# Design review: a nanobody against a cyanobacterial response regulator

The target was a response regulator from Cyanophyceae, possibly a single domain of the full protein. The binding site spanned a late helix, neighbouring strands and loops, and the C-terminal tail. No binding was measured, and every structure and outcome here was computed.

Target sequence: MATHKILVIDDSKVIRMRVKDMLPAGNFEVLEAKDGIEGLNFIRQEHPNLIMLDFLLPKMSGWEVFQQIQTSSDLQKIPLVLMSGRKEEVTEKITEPFEYFAFVEKPFEKKELMARILGIGTSEGHPHLESDTSPF

Starting nanobody (VHH): QVQLQESGGGLVQAGGSLRLSCAASGRTLSEYNVAWFRQTPGKEREFVAAILRFGFMTLYADSVKGRLTISRGNAKNTVSLQMNVLKPDDTAVYYCAAFRYAGGKLTGYWGQGTQVTVSS

Predicted starting complex, target first:
Amino acid sequence: MATHKILVIDDSKVIRMRVKDMLPAGNFEVLEAKDGIEGLNFIRQEHPNLIMLDFLLPKMSGWEVFQQIQTSSDLQKIPLVLMSGRKEEVTEKITEPFEYFAFVEKPFEKKELMARILGIGTSEGHPHLESDTSPF
Amino acid sequence: QVQLQESGGGLVQAGGSLRLSCAASGRTLSEYNVAWFRQTPGKEREFVAAILRFGFMTLYADSVKGRLTISRGNAKNTVSLQMNVLKPDDTAVYYCAAFRYAGGKLTGYWGQGTQVTVSS
Repeated sequence: MATHKILVIDDSKVIRMRVKDMLPAGNFEVLEAKDGIEGLNFIRQEHPNLIMLDFLLPKMSGWEVFQQIQTSSDLQKIPLVLMSGRKEEVTEKITEPFEYFAFVEKPFEKKELMARILGIGTSEGHPHLESDTSPF
Repeated sequence: QVQLQESGGGLVQAGGSLRLSCAASGRTLSEYNVAWFRQTPGKEREFVAAILRFGFMTLYADSVKGRLTISRGNAKNTVSLQMNVLKPDDTAVYYCAAFRYAGGKLTGYWGQGTQVTVSS
């Protein structure tokens, strides 16, 4: 059994497959969820080490999943990458600093995703929700 | 601010092994996500491996999967890259980087690099 888990929450199987292909190899397995309810259940049951969360999801939106995570001191520390087709959807709702998440605007490339993953949990302050130029 | 110095590079025959080390001063590497990159002349830096601060998760480029192992030596404030079954295509300058968000931007603190040359 792998010691680490990455959870990908997106209602599009094509996007989930693309994200899985972008992730490098490692000591982890990938779990998939197709909606917010399934995603939140996996978060609570599996305690993943990294969450990839689409902002717009059926049944329970990515915003609602994010809010549920924030109500738990344990879950709110799980590194999380928010994925959205438009950054305004995220910046209109998340205005406070938060150490454990990053944002990537769809469509994104592997390089951009890696830059966000490498940045989570490394600042004394909240990273901006805007796309940053990759340091690579 | 963290300062990084790579060591352990050199010339090795195909199929051989090397162990690279990244030593830090100024700050503790356990506070950083740390990665190795490599670069050949005329190409962009290529991600090789990372070890994340949270949960000790490791990440590897597909081209090195199964041959390289990244690890932390927290007592020595180092990160190491064990490189096995080396191929001529692994020839490159290898850089260690520690990452931090500051002022809303991801900043990489890079070492000076160490040359790895794999002869056929």

Residues are numbered sequentially along each chain, without an antibody numbering scheme. In the starting model, the binder's CDR2 lay across target His4, Ile6, Pro24, Asn27, Phe28 and Ile117, while CDR1 and CDR3 met the end of the helix around target Leu118. Each mutant was made from the baseline, the best design up to that point, and compared with it. All mutations were in the binder.

## Gly103Leu

Gly103, in CDR3, had no steady contact with the target. Versus the baseline, Gly103Leu was predicted to bind about equally well, and it was not kept. Leucine found no lasting partner either, which probably explains why the added bulk mattered little.

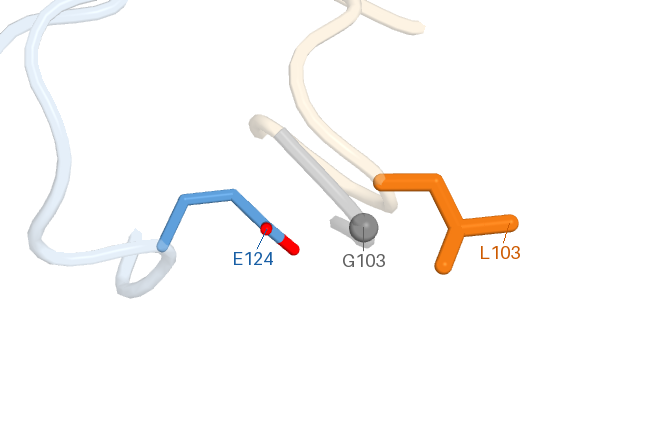
Gly103Leu and target Glu124, with the old side chain in gray, the new one in orange and the target residue in blue. These views use one predicted model apiece and draw its polar contacts as dashes; some don't hold up in repeat predictions, and the text doesn't count them.

## Met57Thr and Leu106Trp

Met57 in CDR2 rested against target His4, Ile6 and Phe28, and Leu106 in CDR3 against target Ala115 and Pro135. The double mutant was modelled as binding about as tightly as the baseline, which stayed in place. Thr57 exchanged the packing for hydrogen bonds to target His4, while Trp106 lay against target Gly119. The new contacts may have roughly offset those lost.

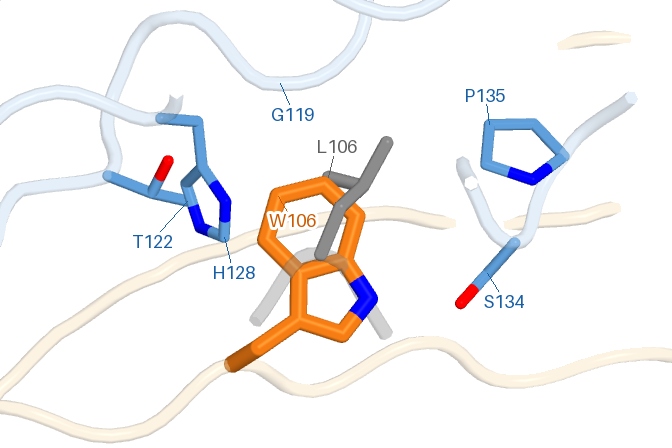
Leu106Trp with target Gly119, Ser134 and Pro135, the old binder overlaid on the new pose.

## Leu52Asp

Leu52, in CDR2, touched Ile117 of the target helix. Against the baseline, Leu52Asp was predicted to leave the nanobody a far poorer binder, and it was dropped. The mutant could not be placed reliably on the target. A carboxylate beside this nonpolar helix face would probably give up its water without gaining a partner.

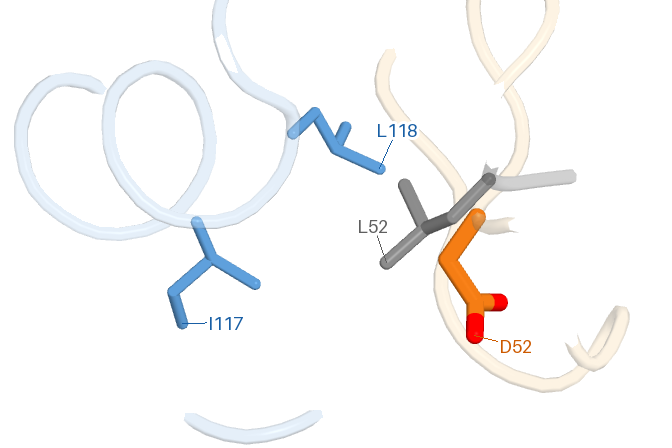
Leu52Asp with target Ile117 and Leu118.

## Phe99Trp and Gly104Lys

In CDR3, Phe99 contacted target Leu118 and Pro135, while Gly104 only grazed target His128. The prediction for the pair was impaired binding, so neither was kept.

Trp99 stayed against target Leu118 and hydrogen-bonded to its backbone, and Lys104 made no steady contact. The pose shifted, and binder Asn33 and Leu52 lost contacts around the target helix. The larger ring may have displaced the binder, though a lysine effect could not be excluded.

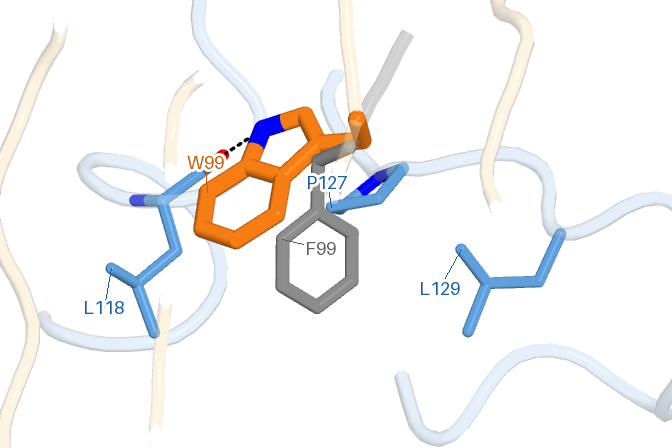
Phe99Trp with target Leu118, Pro127 and Leu129, the old binder overlaid on the new pose.

## Phe99Ile and Tyr101Val

Phe99 touched target Leu118 and Pro135. Tyr101, also in CDR3, lay against target Gly119 and Ser123 and bonded through its backbone to target Thr122. Together, the mutations were expected to raise affinity, and this mutant became the baseline.

Ile99 retained target Leu118, whereas Val101 only brushed target Gly119, Thr122, Glu124 and Gly125. Contacts became sparser, so they did not explain the gain. Compact, β-branched side chains may have seated CDR3 more easily, but neither mutation was tested alone.

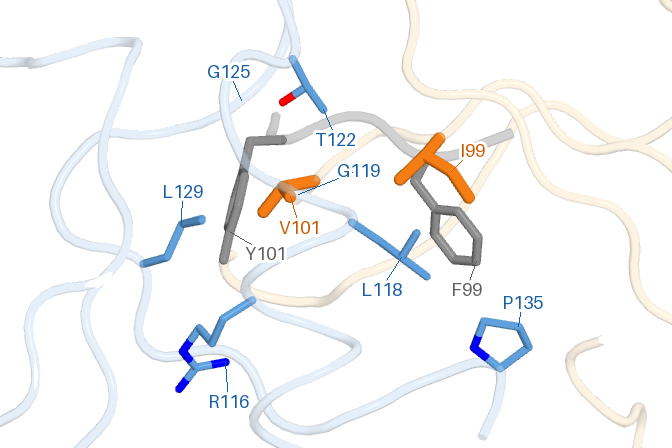
Phe99Ile and Tyr101Val with target Leu118, Gly119, Thr122 and Pro135.

## Ala50Pro

Ala50, at the start of CDR2, made only glancing contact with target Leu118. Versus the baseline, Ala50Pro was predicted to bind far worse and was discarded. Pro50 pressed against target Leu118, as did binder Phe47 and Leu52, so the contacts did not account for the loss. Proline lacks a backbone NH and restricts backbone angles, and it may have strained the strand supporting CDR2.

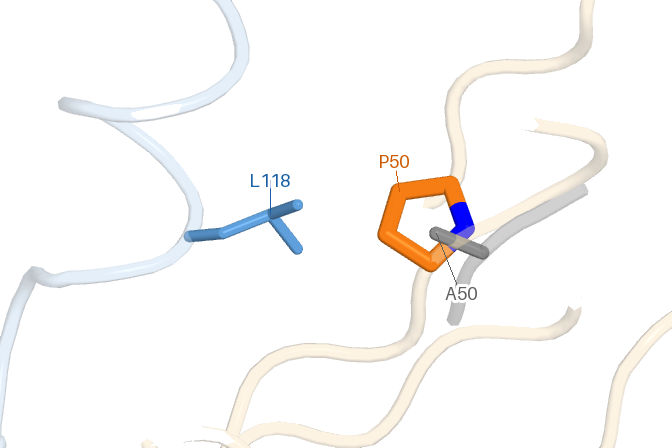
Ala50Pro with target Leu118.

## Leu59Phe

Leu59, in CDR2, sat among target Pro24, Phe28 and Met114. The Leu59Phe mutant was modelled as binding more tightly than the baseline and was carried forward.

Phe59 kept those partners and also reached target Ile6 and Ile117. Binder Leu52 regained target Ile117, although binder Phe47 lost target Met114. The aromatic ring probably filled the hydrophobic patch between strand and helix more completely than leucine had.

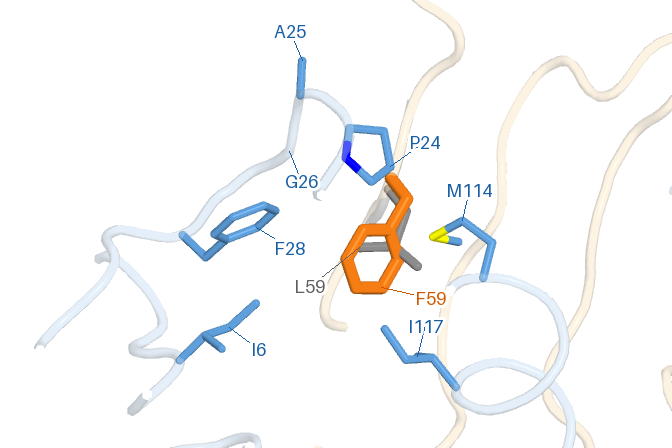
Leu59Phe with target Ile6, Pro24, Phe28, Met114 and Ile117.

## Asn33Thr, Phe56Gly and Met57Ile

Asn33 in CDR1 hydrogen-bonded to the backbone of target Leu118 and Ile120. In CDR2, the Phe56 backbone bonded to target Asn27, and Met57 touched target His4, Ile6, Asn49 and Leu50. Against the baseline, the mutations were predicted to make a better binder, and all three were adopted.

Thr33 both hydrogen-bonded to target Leu118 and nestled against it, as its hydroxyl and methyl groups allow. Gly56 preserved the backbone bond, and Ile57 contacted target His4, Ile6, Phe28 and Asn49. Binder Gly55 gained a backbone bond to target Asn49, suggesting that the loop had settled more closely. No single mutation could be credited.

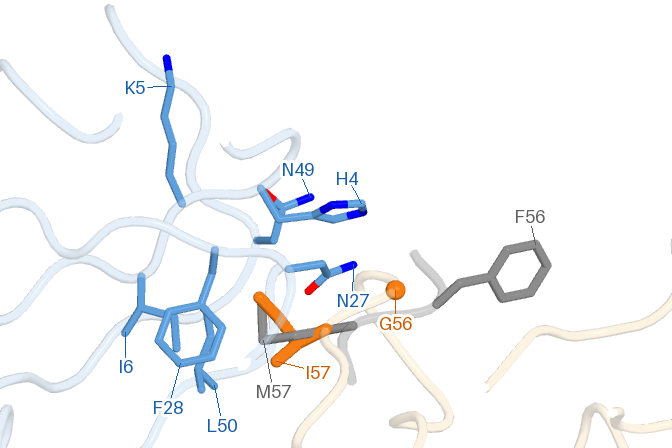
Met57Ile and Phe56Gly with target His4, Ile6, Asn27, Phe28 and Asn49.

## Phe54Met, Ile57Thr and Thr58Tyr

In CDR2, Phe54 lay against target Pro79, Glu99, Tyr100 and Gly121. Ile57 covered target His4, Ile6, Phe28 and Asn49, and Thr58 hydrogen-bonded to target Asn27. The computed result was impaired binding, and the baseline stood.

Met54 reached only target Pro79 and Tyr100. Thr57 traded its packing for hydrogen bonds to target His4, and Tyr58 bonded to target Asn27 through its backbone alone. Reduced nonpolar coverage may have contributed, but Thr57 had been tolerated earlier in place of methionine, so the cause remained uncertain.

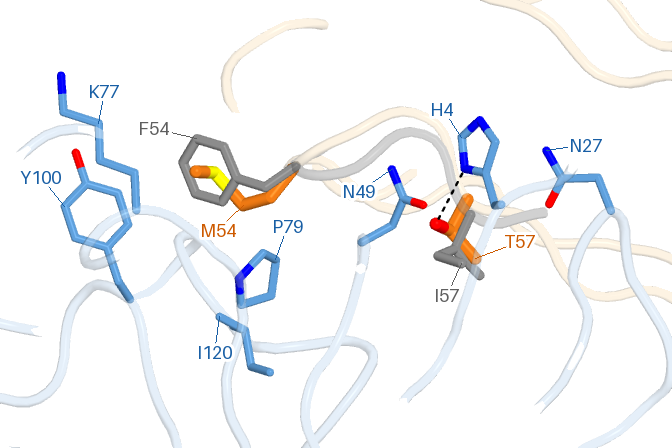
Ile57Thr and Phe54Met with target His4, Asn49, Pro79 and Tyr100.

## Thr33Arg and Phe59Ala

Thr33 held target Leu118, and Phe59 spanned target Ile6, Pro24, Phe28, Met114 and Ile117. The pair of mutations was expected to lower affinity sharply and was rejected. No dependable binding pose emerged. Alanine probably left the hydrophobic patch unfilled, and arginine may have crowded the helix end.

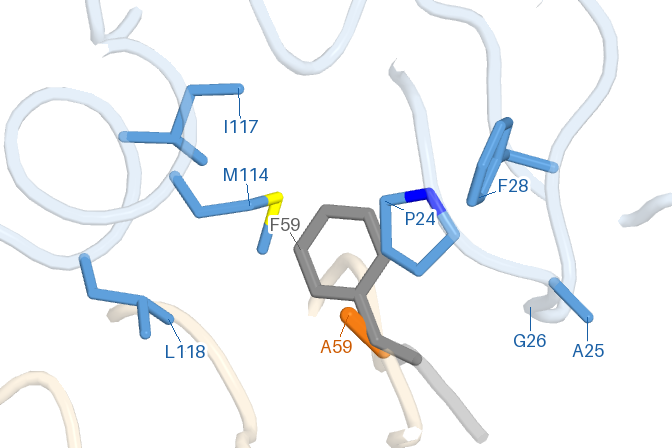
Phe59Ala with target Pro24, Phe28, Met114 and Ile117.

## Thr58Tyr and Phe59Thr

Thr58 bonded to target Asn27 through both side chain and backbone, beside Phe59 on the hydrophobic patch. Versus the baseline, this mutant was predicted to bind far worse and was set aside.

Tyr58 remained against target Asn27 but lacked threonine's side-chain bonds. Thr59 touched target Pro24 and hydrogen-bonded to the backbone of target Ala25, leaving the rest of the patch. That polar contact was probably a poor substitute for a buried ring, though tyrosine may have shared the blame.

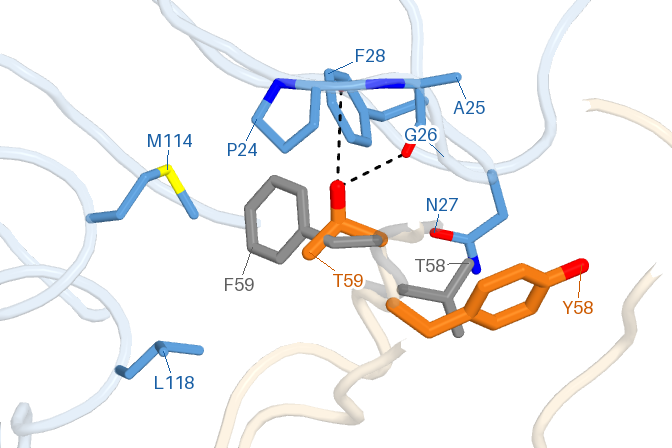
Phe59Thr and Thr58Tyr with target Pro24, Ala25, Asn27 and Phe28.

## Ile57Asp

Ile57 rested on target His4, Ile6, Phe28 and Asn49. Against the baseline, Ile57Asp was predicted to leave a far poorer binder and was not kept. The complex had no trustworthy arrangement. Since neutral threonine had still allowed a pose, the likely problem was burying a charge beside target Ile6 and Phe28.

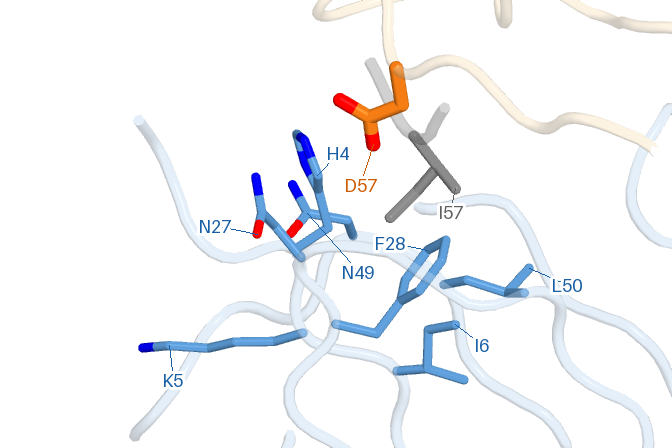
Ile57Asp with target His4, Ile6, Phe28 and Asn49.

## Arg53Lys and Gly104Asn

Arg53 in CDR2 formed a salt bridge with target Glu99 and bonded to the backbone of target Gly121. Gly104 skimmed target Leu129 and Glu130. The mutant was modelled as binding about as tightly as the baseline and was not adopted. Lys53 reproduced both of arginine's interactions, suggesting that either cation served, while Asn104 merely grazed target Asp132.

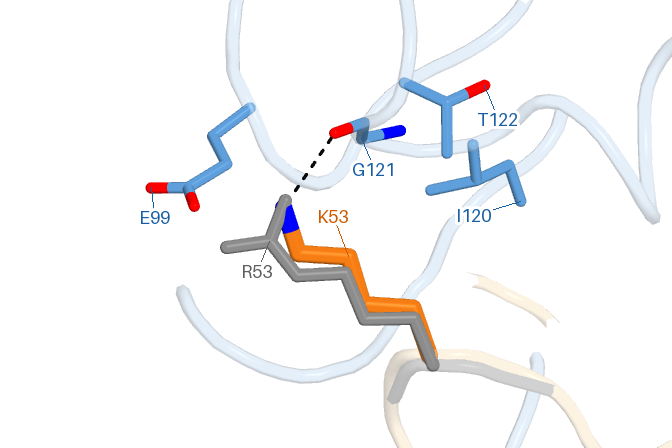
Arg53Lys with target Glu99 and Gly121.

## Leu106Ile

Leu106 contacted target Ala115, Leu118 and Ser134. The prediction for Leu106Ile was essentially unaltered binding, so leucine stayed. Ile106 lay against target Ala115 and Pro135. Like the earlier tryptophan mutant, this suggested room for nonpolar side chains of different shapes.

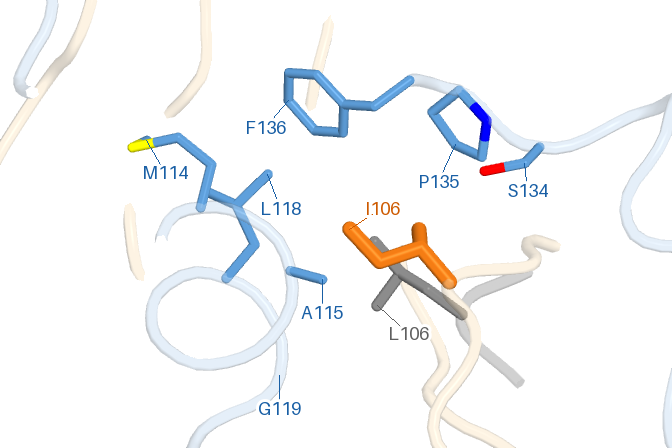
Leu106Ile with target Ala115, Leu118, Ser134 and Pro135.

## Gly56His, Ile57Val and Phe59Leu

Gly56 bonded through its backbone to target Asn27, while Ile57 and Phe59 shared the surface around target Ile6 and Phe28. These mutations were expected to lower affinity greatly, and none was retained.

His56 lost the bond and only brushed target His4. Val57 kept just target Asn49, and Leu59 fell short of target Ile6 and Ile117. Binder Thr33 also lost its hydrogen bond to target Leu118. Shrinking both hydrophobic residues probably loosened the interface, and replacing glycine may have altered the loop.

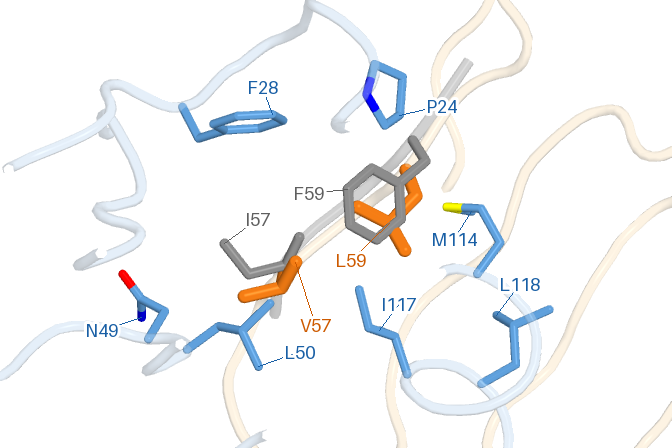
Phe59Leu and Ile57Val with target Pro24, Phe28, Asn49 and Met114.

## Arg100Leu

Binder Arg100, in CDR3, made marginal contact with target Thr122. Versus the baseline, Arg100Leu was predicted to bind about equally well, and arginine remained. Leucine touched the same residue just as lightly, so the charge apparently contributed little.

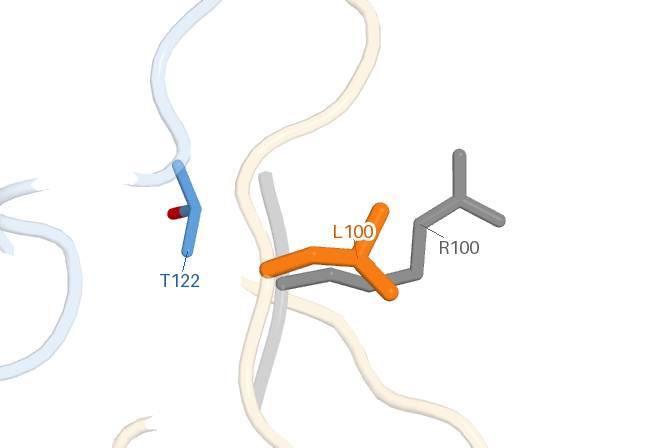
Arg100Leu with target Thr122.

## Gly55Asp and Phe59Leu

The Gly55 backbone bonded to target Asn49, and Phe59 filled the hydrophobic patch. This CDR2 mutant was modelled as binding less tightly than the baseline and was dropped.

Asp55 hydrogen-bonded to target His4 and Asn49, but Leu59 reached only target Pro24 and Phe28. Undoing Leu59Phe, which had helped on its own, was the likelier cause. The effect of aspartate was not isolated.

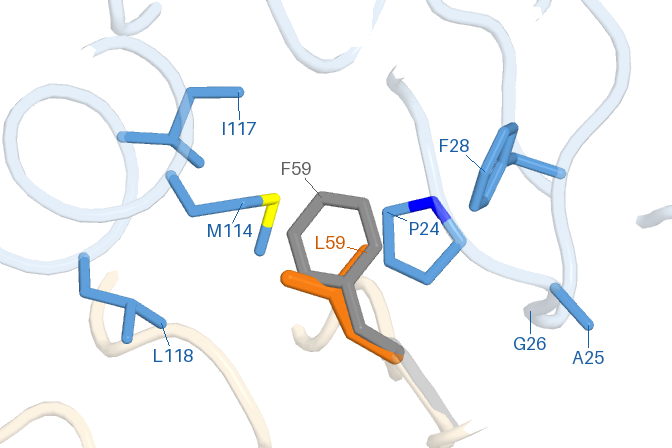
Phe59Leu with target Pro24, Phe28, Met114 and Ile117.

## Gly56Arg and Ile99Tyr

Gly56 bonded to target Asn27, and binder Ile99 leaned on target Leu118. Against the baseline, the pair was predicted to leave a poorer binder and was not carried forward.

Arg56 kept the backbone bond and lay along target His4. Tyr99 contacted target Pro135 instead of Leu118, and binder Phe59 lost target Ile6. A poor fit for aromatic rings at binder position 99 would agree with the earlier mutants, although arginine may also have disturbed CDR2.

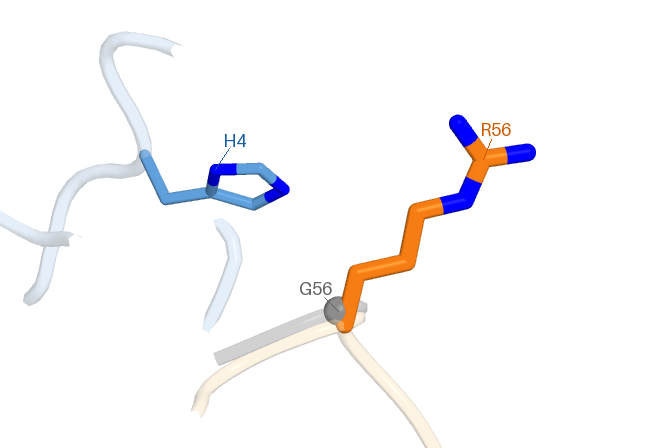
Gly56Arg with target His4.

## The final design

The best design carried Asn33Thr, Phe56Gly, Met57Ile, Leu59Phe, Phe99Ile and Tyr101Val. It was predicted to bind far better than the starting nanobody, and its interface was modelled with confidence.

Final sequence: QVQLQESGGGLVQAGGSLRLSCAASGRTLSEYTVAWFRQTPGKEREFVAAILRFGGITFYADSVKGRLTISRGNAKNTVSLQMNVLKPDDTAVYYCAAIRVAGGKLTGYWGQGTQVTVSS

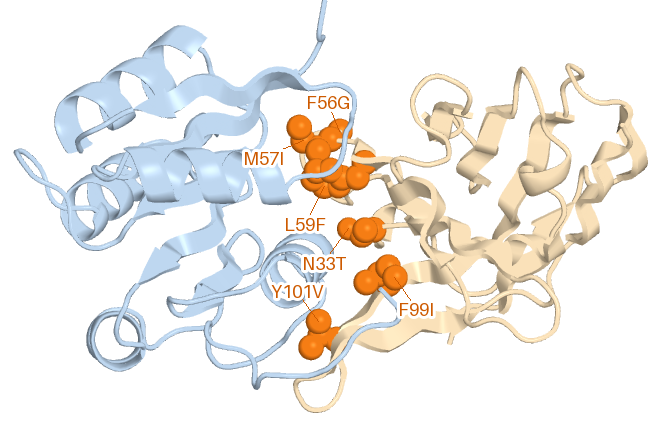
The final complex, with the target in pale blue, the binder in pale orange and the side chains that differ from the start as orange spheres.

## What this target wants from a binder

The predictions favored a hydrophobic CDR2 face over target Ile6, Pro24, Phe28, Met114, Ile117 and Leu118. Binder Leu52, Ile57 and Phe59 carried that face, with phenylalanine at 59 the only improvement shown in isolation. Around it, the best model used binder Gly55, Gly56 and Thr58 to hydrogen-bond with target Asn49 and Asn27. It also placed binder Phe54 against target Pro79 and Tyr100, and a positive side chain at binder position 53 opposite target Glu99.

Near the end of the target helix, the predictions favored compact, β-branched binder residues: Thr33, Ile99 and Val101. That evidence, like the case for Gly56, came only from combined mutations. Binder positions 100, 103 and 104 appeared permissive, and position 106 accepted other bulky nonpolar residues.

The clearest things to avoid in the binder were aspartate at 52 or 57, proline at 50 and smaller side chains at 59. Aromatic residues at 99 and tyrosine at 58 were disfavored with less certainty. Added contacts alone did not ensure better predicted binding, and the favored designs kept the target's hydrophobic patch covered.